# Mutating a nanobody against a Thermoflavimicrobium EthD domain

The target was an EthD domain-containing protein from Thermoflavimicrobium, possibly a single domain of a longer chain. The site spanned a helical stretch, its adjoining loops and a neighbouring strand.

Target sequence: MNMKLKFTMLFRYHEETKDTDAFANYLRTQIIPNILKIKGISHVELCHFVPFSFISPNVELDETKYLFQLDMYYESDEAFQQAVSSFNDSFLVEEMIRAGDYIDLYLSYIEPFYKEEMY

Starting nanobody: QVQLQESGGGLVQAGDSLRLSCAASGRGVTIEALGWFRQAPGKEREFVAASNWKAYYADSVKGRFTISRNNAKNTVYLQMNSLKPEDTAVYYCVALAWERPDNSLIGRLRTYWGQGTQVTVSS

The two are predicted to dock like this:
């Protein structure tokens, strides 16, 4: 079975990320274009988290909250291994080191479910 | 936790060479990258070099500096040749470390900084 994979970066609230318009623009213009050059990636998604509460419109931001999620998609294990083995971007290495204190990571296999047609 | 100990800084003349060392120690983490940043007075901390299975360099040091790693000693080295007064800075060892907490779905990335070692290049 050729399962798709997703590598996820979660960006916490932080001095570097709290200006959300500026940080989103930084990701969009500086980070994502370089990530898209990585061999094996099929596409990338940037999720902008919205403060949400049914009870209160005011959500306090602190270091326990995430502001953005960046997903990098791969069509197979082989595509992911190609991305890892061929990676050679020193700018992205520098930026990951600078960002190490406000990023959480995970890798997951994607099991999709589709709505069936109704009669 | 990762602890970093730099050594090898000092005062040299322009054109000289210097070798920095950084010993990394820690338990419960995988060190994904080791490297060097530097900070001159009144300037922001800037990237110099980093090493994982490949070496990465800032444009300003390419061809003059070489990063290398001894995995058995968990030590990274920065060989700095053809030093210029503009290379004067405090040089910080840095480690990018990865751990999986008890929640196995999320890997946590962490950046650890050394205390720094002064490099001064006189004209």
């Amino acid at each position: 079975m050729n399962m798709k994979l997703k590598f996820t970066m979660l960006f916490r609230y932080h001095e570097e990320t709290k200006d959300t318009d500026a940080f989103a623009n930084y990701l969009r213009t500086q980070i994502i274009p370089n990530i898209l050059k990585i061999k094996g990636i099929s596409h990338v998604e940037l999720c902008h988290f919205v403060p949400f509460s049914f009870i209160s419109p005011n959500v306090e931001l602190d270091e326990t909250k995430y502001l953005f999620q960046l997903d990098m998609y791969y069509e197979s294990d082989e595509a992911f291994q190609q991305a890892v083995s061929s990676f050679n971007d020193s700018f992205l290495v520098e930026e990951m080191i600078r960002a190490g204190d406000y990023i959480d990571l995970y890798l997951s296999y994607i099991e999709p479910f589709y709505k069936e047609e109704m009669y | 936790q990762v602890q970093l100990q730099e050594s090898g800084g000092g005062l040299v003349q322009a054109g000289d060479s210097l070798r920095l060392s950084c010993a990394a120690s820690g338990r419960g983490v995988t060190i994904e990258a080791l490297g060097w940043f530097r900070q001159a007075p009144g300037k922001e901390r800037e990237f110099v070099a980093a090493s994982n299975w490949k070496a990465y360099y800032a444009d300003s040091v390419k061809g003059r500096f070489t990063i290398s790693r001894n995995n058995a000693k968990n030590t990274v080295y920065l060989q700095m040749n053809s030093l210029k007064p503009e290379d004067t800075a405090v040089y910080y060892c840095v480690a990018l470390a990865w751990e999986r907490p008890d929640n196995s779905l999320i890997g946590r990335l962490r950046t650890y900084w050394g205390q720094g070692t002064q490099v001064t290049v006189s004209s």

All structures and effects on binding were computed from predicted complexes, and none was measured. Residues are numbered sequentially along each chain, without an antibody numbering scheme. Each mutant was made from the best design so far and compared with it.

## 1. T111Y

Binder T111, in CDR3, rested against target I97 and hydrogen-bonded to the backbone of target I97 and G100, while its own backbone bonded to target D101. With tyrosine there, computed binding dropped sharply. The complex could not be modelled with confidence, but a large ring probably did not fit so close to the target backbone.

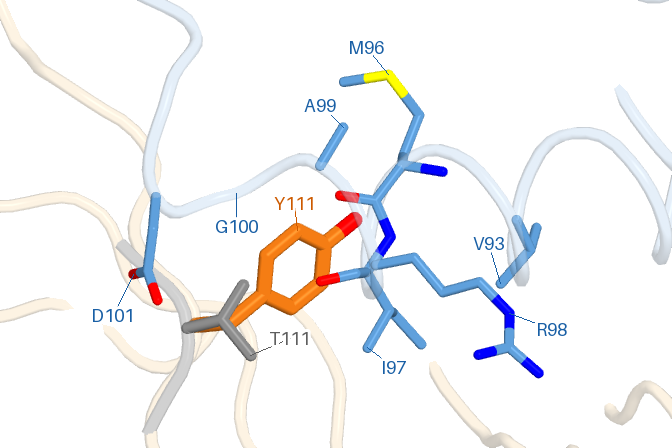
T111Y overlaid on the earlier pose near target I97, G100 and D101, with the old side chain gray, the new one orange and target residues blue. Each close-up shows one of several predicted models, with close polar atoms joined by dashes; the discussion ignores those that don't recur across predictions.

## 2. T111I

Isoleucine kept the branched shape of binder T111 without the hydroxyl that reached the backbone of target I97 and G100. This mutant was predicted to bind far more weakly. No reliable pose emerged, suggesting that hydrophobic packing could not replace the hydrogen bonds.

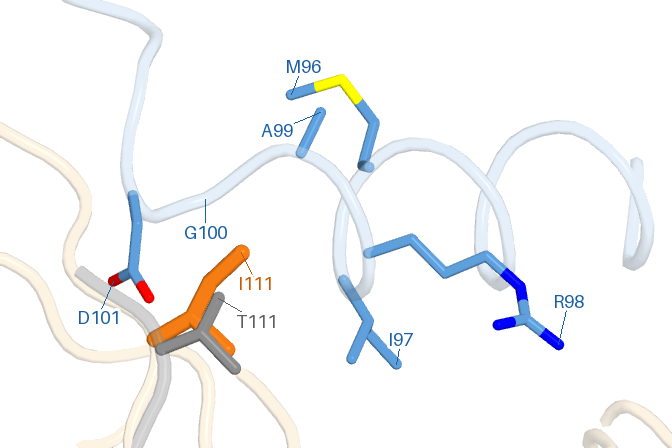
T111I overlaid on the earlier pose beside target M96, I97, G100 and D101.

## 3. T111V

Valine nearly matched binder T111 in size, placing a methyl where the hydroxyl had met the target backbone. Predicted affinity was again much lower, and the pose was uncertain. Taken together, the substitutions here implied a need for a small side chain with a precisely placed hydroxyl, so threonine stayed.

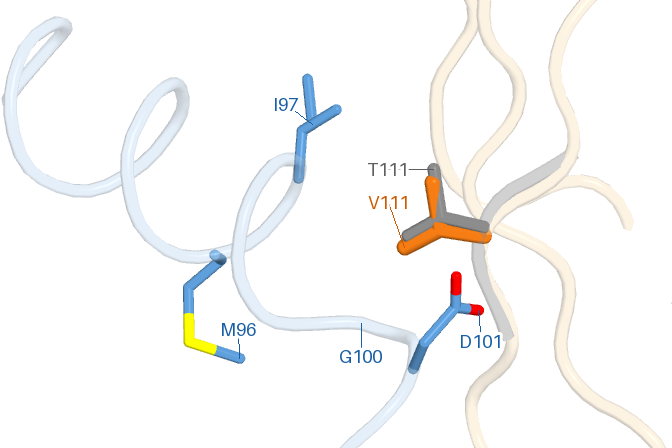
T111V overlaid on the earlier pose among target M96, I97, G100 and D101.

## 4. L109M

Binder L109, also in CDR3, lay against target G100 and L105. Changing it to the more flexible methionine left computed binding about level, and the mutation was not kept. M109 touched target L105 but no longer G100, and binder G107 lost its backbone hydrogen bond to target L105. The position apparently tolerated some repacking.

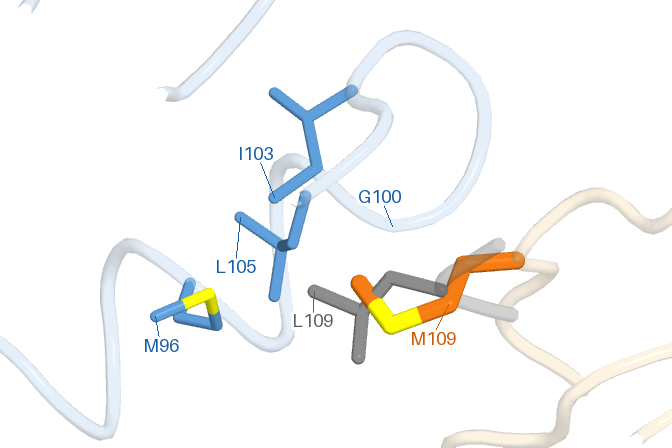
L109M with target M96, G100, I103 and L105.

## 5. L96P

Binder L96, early in CDR3, made hydrophobic contact with target M96 and I97. Computed binding went down with proline, so leucine stayed. P96 reached only target I97, and although binder L109 picked up target M96, binder T111 lost its hydrogen bonds to target G100 and D101. The rigid ring may have shifted the loop away from them.

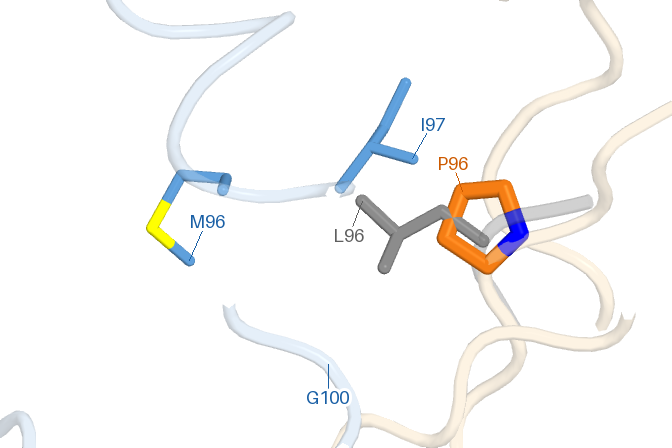
L96P next to target M96, I97 and G100.

## 6. L109N

Asparagine put a polar amide where binder L109 had touched target G100 and L105. Predicted affinity was essentially unchanged, and leucine was retained. The N109 backbone bonded to target D104, and that of binder Y57 to target S90. Meanwhile, binder L96 left target I97 and binder G107 lost its bond to target L105. These gains and losses plausibly cancelled.

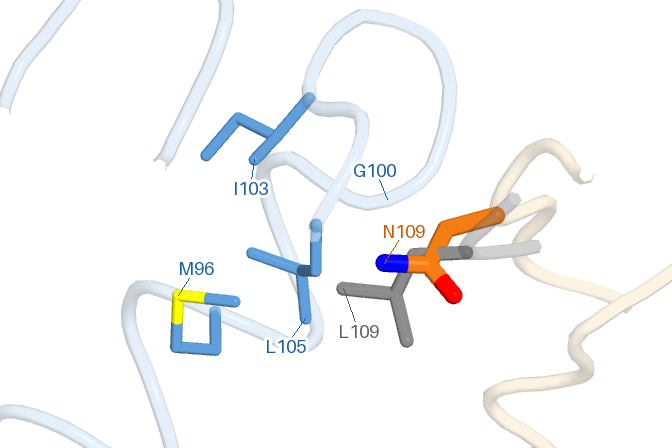
L109N with target M96, G100, I103 and L105.

## 7. L96H

Histidine brought a polar ring to the spot where binder L96 met target M96 and I97. The mutant was predicted to bind more weakly and was set aside. H96 kept both contacts and added a hydrogen bond to the target M96 backbone. However, binder L109 parted from target G100, and binder T111 again lost its bonds to target G100 and D101. As with proline, the cost seemed to arise further along the loop.

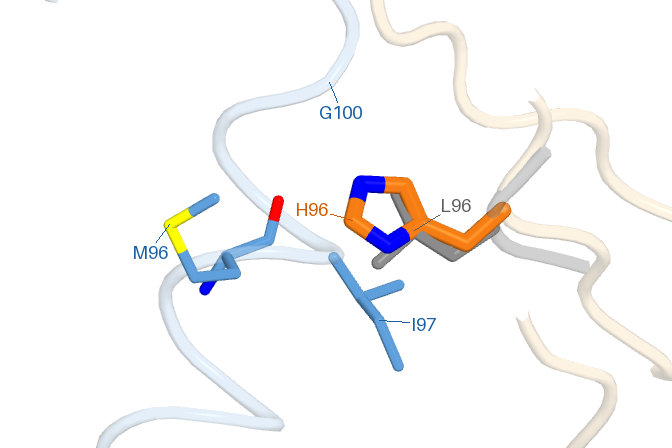
L96H next to target M96, I97 and G100.

## 8. L105N

The binder's L105, in CDR3, only grazed the target's L105 and Y106. With asparagine in its place, computed binding went up, making this the best design so far. N105 had no persistent contact with the target, so contacts did not explain the gain. A polar residue may simply have suited this peripheral loop position.

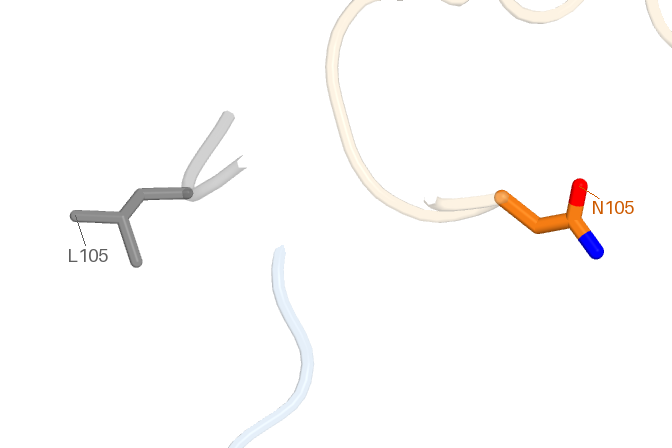
L105N, with the previous binder overlaid on the new pose and no target residue near enough to draw.

## 9. R108W

Binder R108, in CDR3, formed a salt bridge with target D104 and lay against both it and the like-charged target R12. Tryptophan made predicted affinity far lower. The mutant had no dependable pose, but it necessarily gave up the salt bridge and probably forced a bulky ring into charged surroundings.

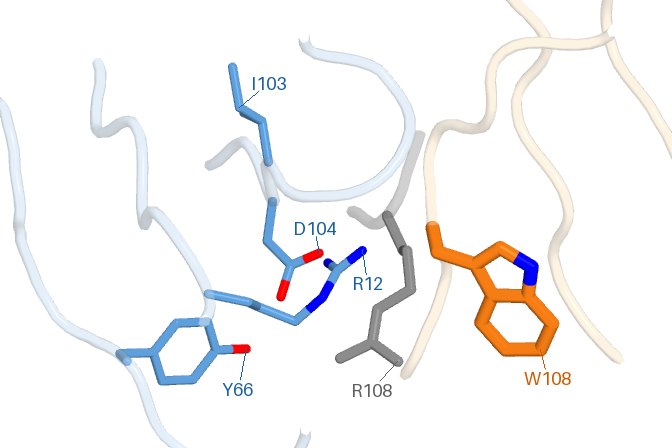
R108W overlaid on the earlier pose near target R12, Y66, I103 and D104.

## 10. Y56N

Binder Y56, in CDR2, spread across target F87, N88, D89, S90 and V93. Shrinking it to asparagine sent computed binding down steeply. N56 touched only target S90. Binder K54 also lost its hydrogen bonds to the backbone of target S85 and F87, and framework residue F37 parted from target E94. The broad ring likely helped seat this whole side of the nanobody.

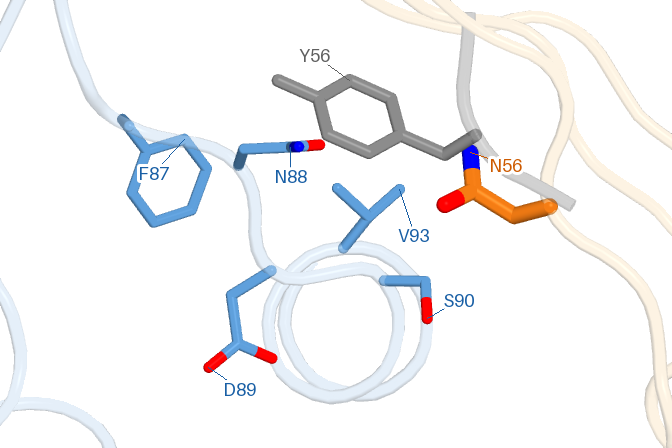
Y56N against target F87, N88, D89, S90 and V93.

## 11. Y57F

Binder Y57, in CDR2, just brushed target S90. Removing its hydroxyl made no appreciable difference to predicted affinity, and tyrosine was retained. The F57 backbone hydrogen-bonded to target S90, and binder I106 gained contact with target D104. The hydroxyl appeared to contribute little.

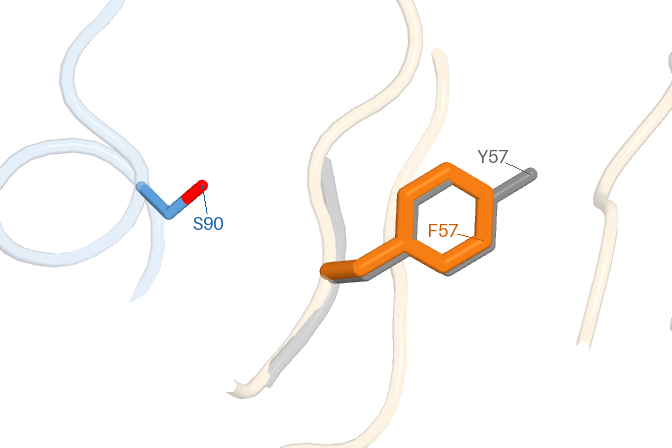
Y57F beside target S90.

## 12. A50K

Binder A50, in CDR2, made only glancing contact with target V93 and I97. The lysine mutant was predicted to bind much more weakly. Its placement was uncertain, but a long, charged side chain probably found too little room against this hydrophobic helix face.

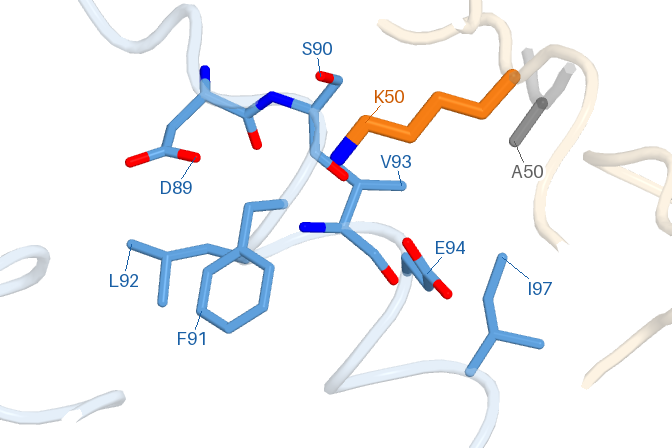
A50K overlaid on the earlier pose near target S90, V93, E94 and I97.

## 13. R108Y

Tyrosine replaced binder R108, which paired with target D104 and sat close to target R12. Computed binding fell by a wide margin. Y108 still touched target D104 but could not form the salt bridge, and binder L109 lost a backbone hydrogen bond to target I103. As with tryptophan, losing the charge pair seemed to outweigh any relief from repulsion by target R12.

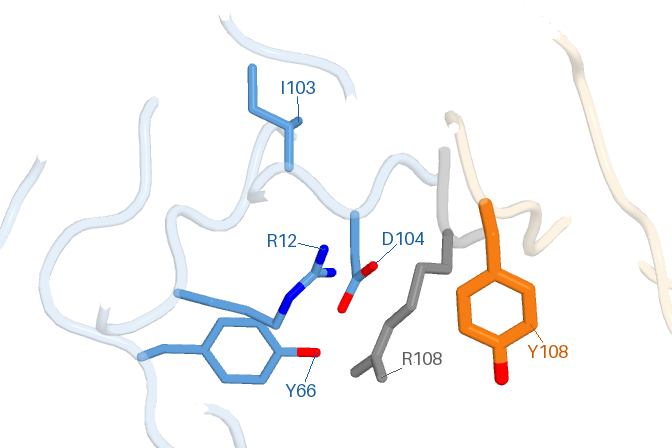
R108Y among target R12, Y66, I103 and D104.

## 14. G107V

Binder G107, in CDR3, made a backbone-to-backbone hydrogen bond with target L105. Predicted affinity was higher with valine, and L105N/G107V became the best design so far. The bond persisted, while binder I106 gained packing against target D104 and binder L109 against target M96 and I103. Valine favors extended backbones and may have steadied the loop along the target strand.

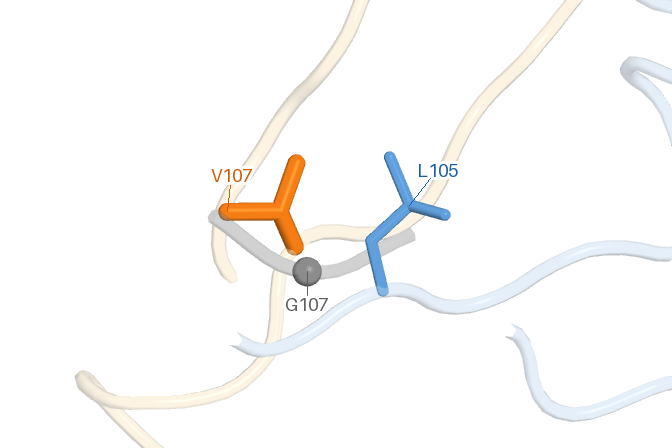
G107V beside target L105.

## 15. L109T

Binder L109 now touched target M96, G100, I103 and L105, with a backbone hydrogen bond to I103. The threonine mutant was predicted to bind more tightly and was carried forward. T109 no longer packed against target M96 or I103, but it kept the other contacts and hydrogen-bonded through its side chain to the backbone of target G100 and I103. Binder I106 also gained contact with target Y106. Since asparagine had made no difference in an earlier background, hydroxyl placement probably mattered more than polarity alone.

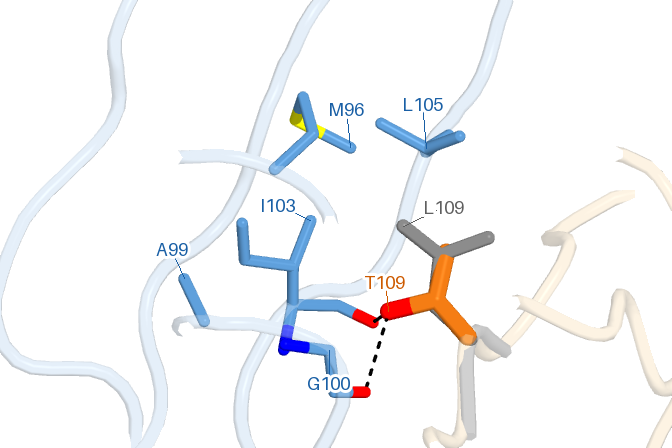
L109T with target M96, G100, I103 and L105.

## The resulting design

The best design overall was L105N/G107V/L109T. It had a confidently modelled interface and was predicted to bind far more tightly than the starting nanobody.

Final sequence: QVQLQESGGGLVQAGDSLRLSCAASGRGVTIEALGWFRQAPGKEREFVAASNWKAYYADSVKGRFTISRNNAKNTVYLQMNSLKPEDTAVYYCVALAWERPDNSNIVRTRTYWGQGTQVTVSS

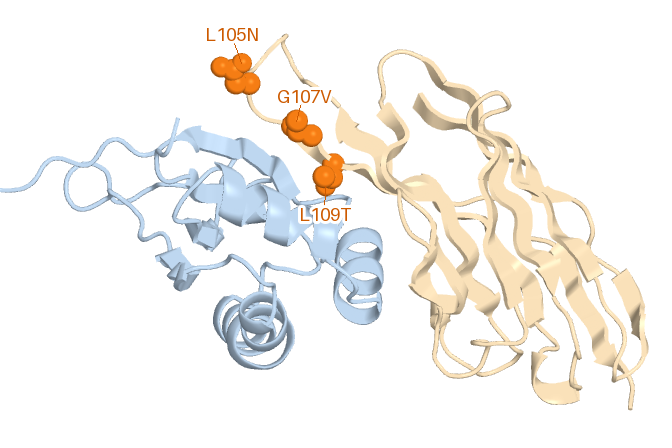
The whole final complex, with the target pale blue, the binder pale orange and the mutated side chains as orange spheres.

## What the target wants from a binder

The predictions favored a CDR3 that followed the target backbone from I97 to L105. Threonines at binder positions 109 and 111 supplied hydrogen bonds, arginine at 108 paired with target D104, valine suited 107, and asparagine suited the peripheral position 105.

Along the helical stretch, they favored the broad ring of binder Y56 across target F87 to V93, leucine at binder 96 against target M96 and I97, and a small residue at binder 50. Framework F37 and F47 also covered target E94 but were never mutated.

The predictions disfavored losing the binder's T111 hydroxyl, exchanging its R108 for aromatics, shrinking its Y56, placing lysine at 50, or introducing proline or histidine at 96.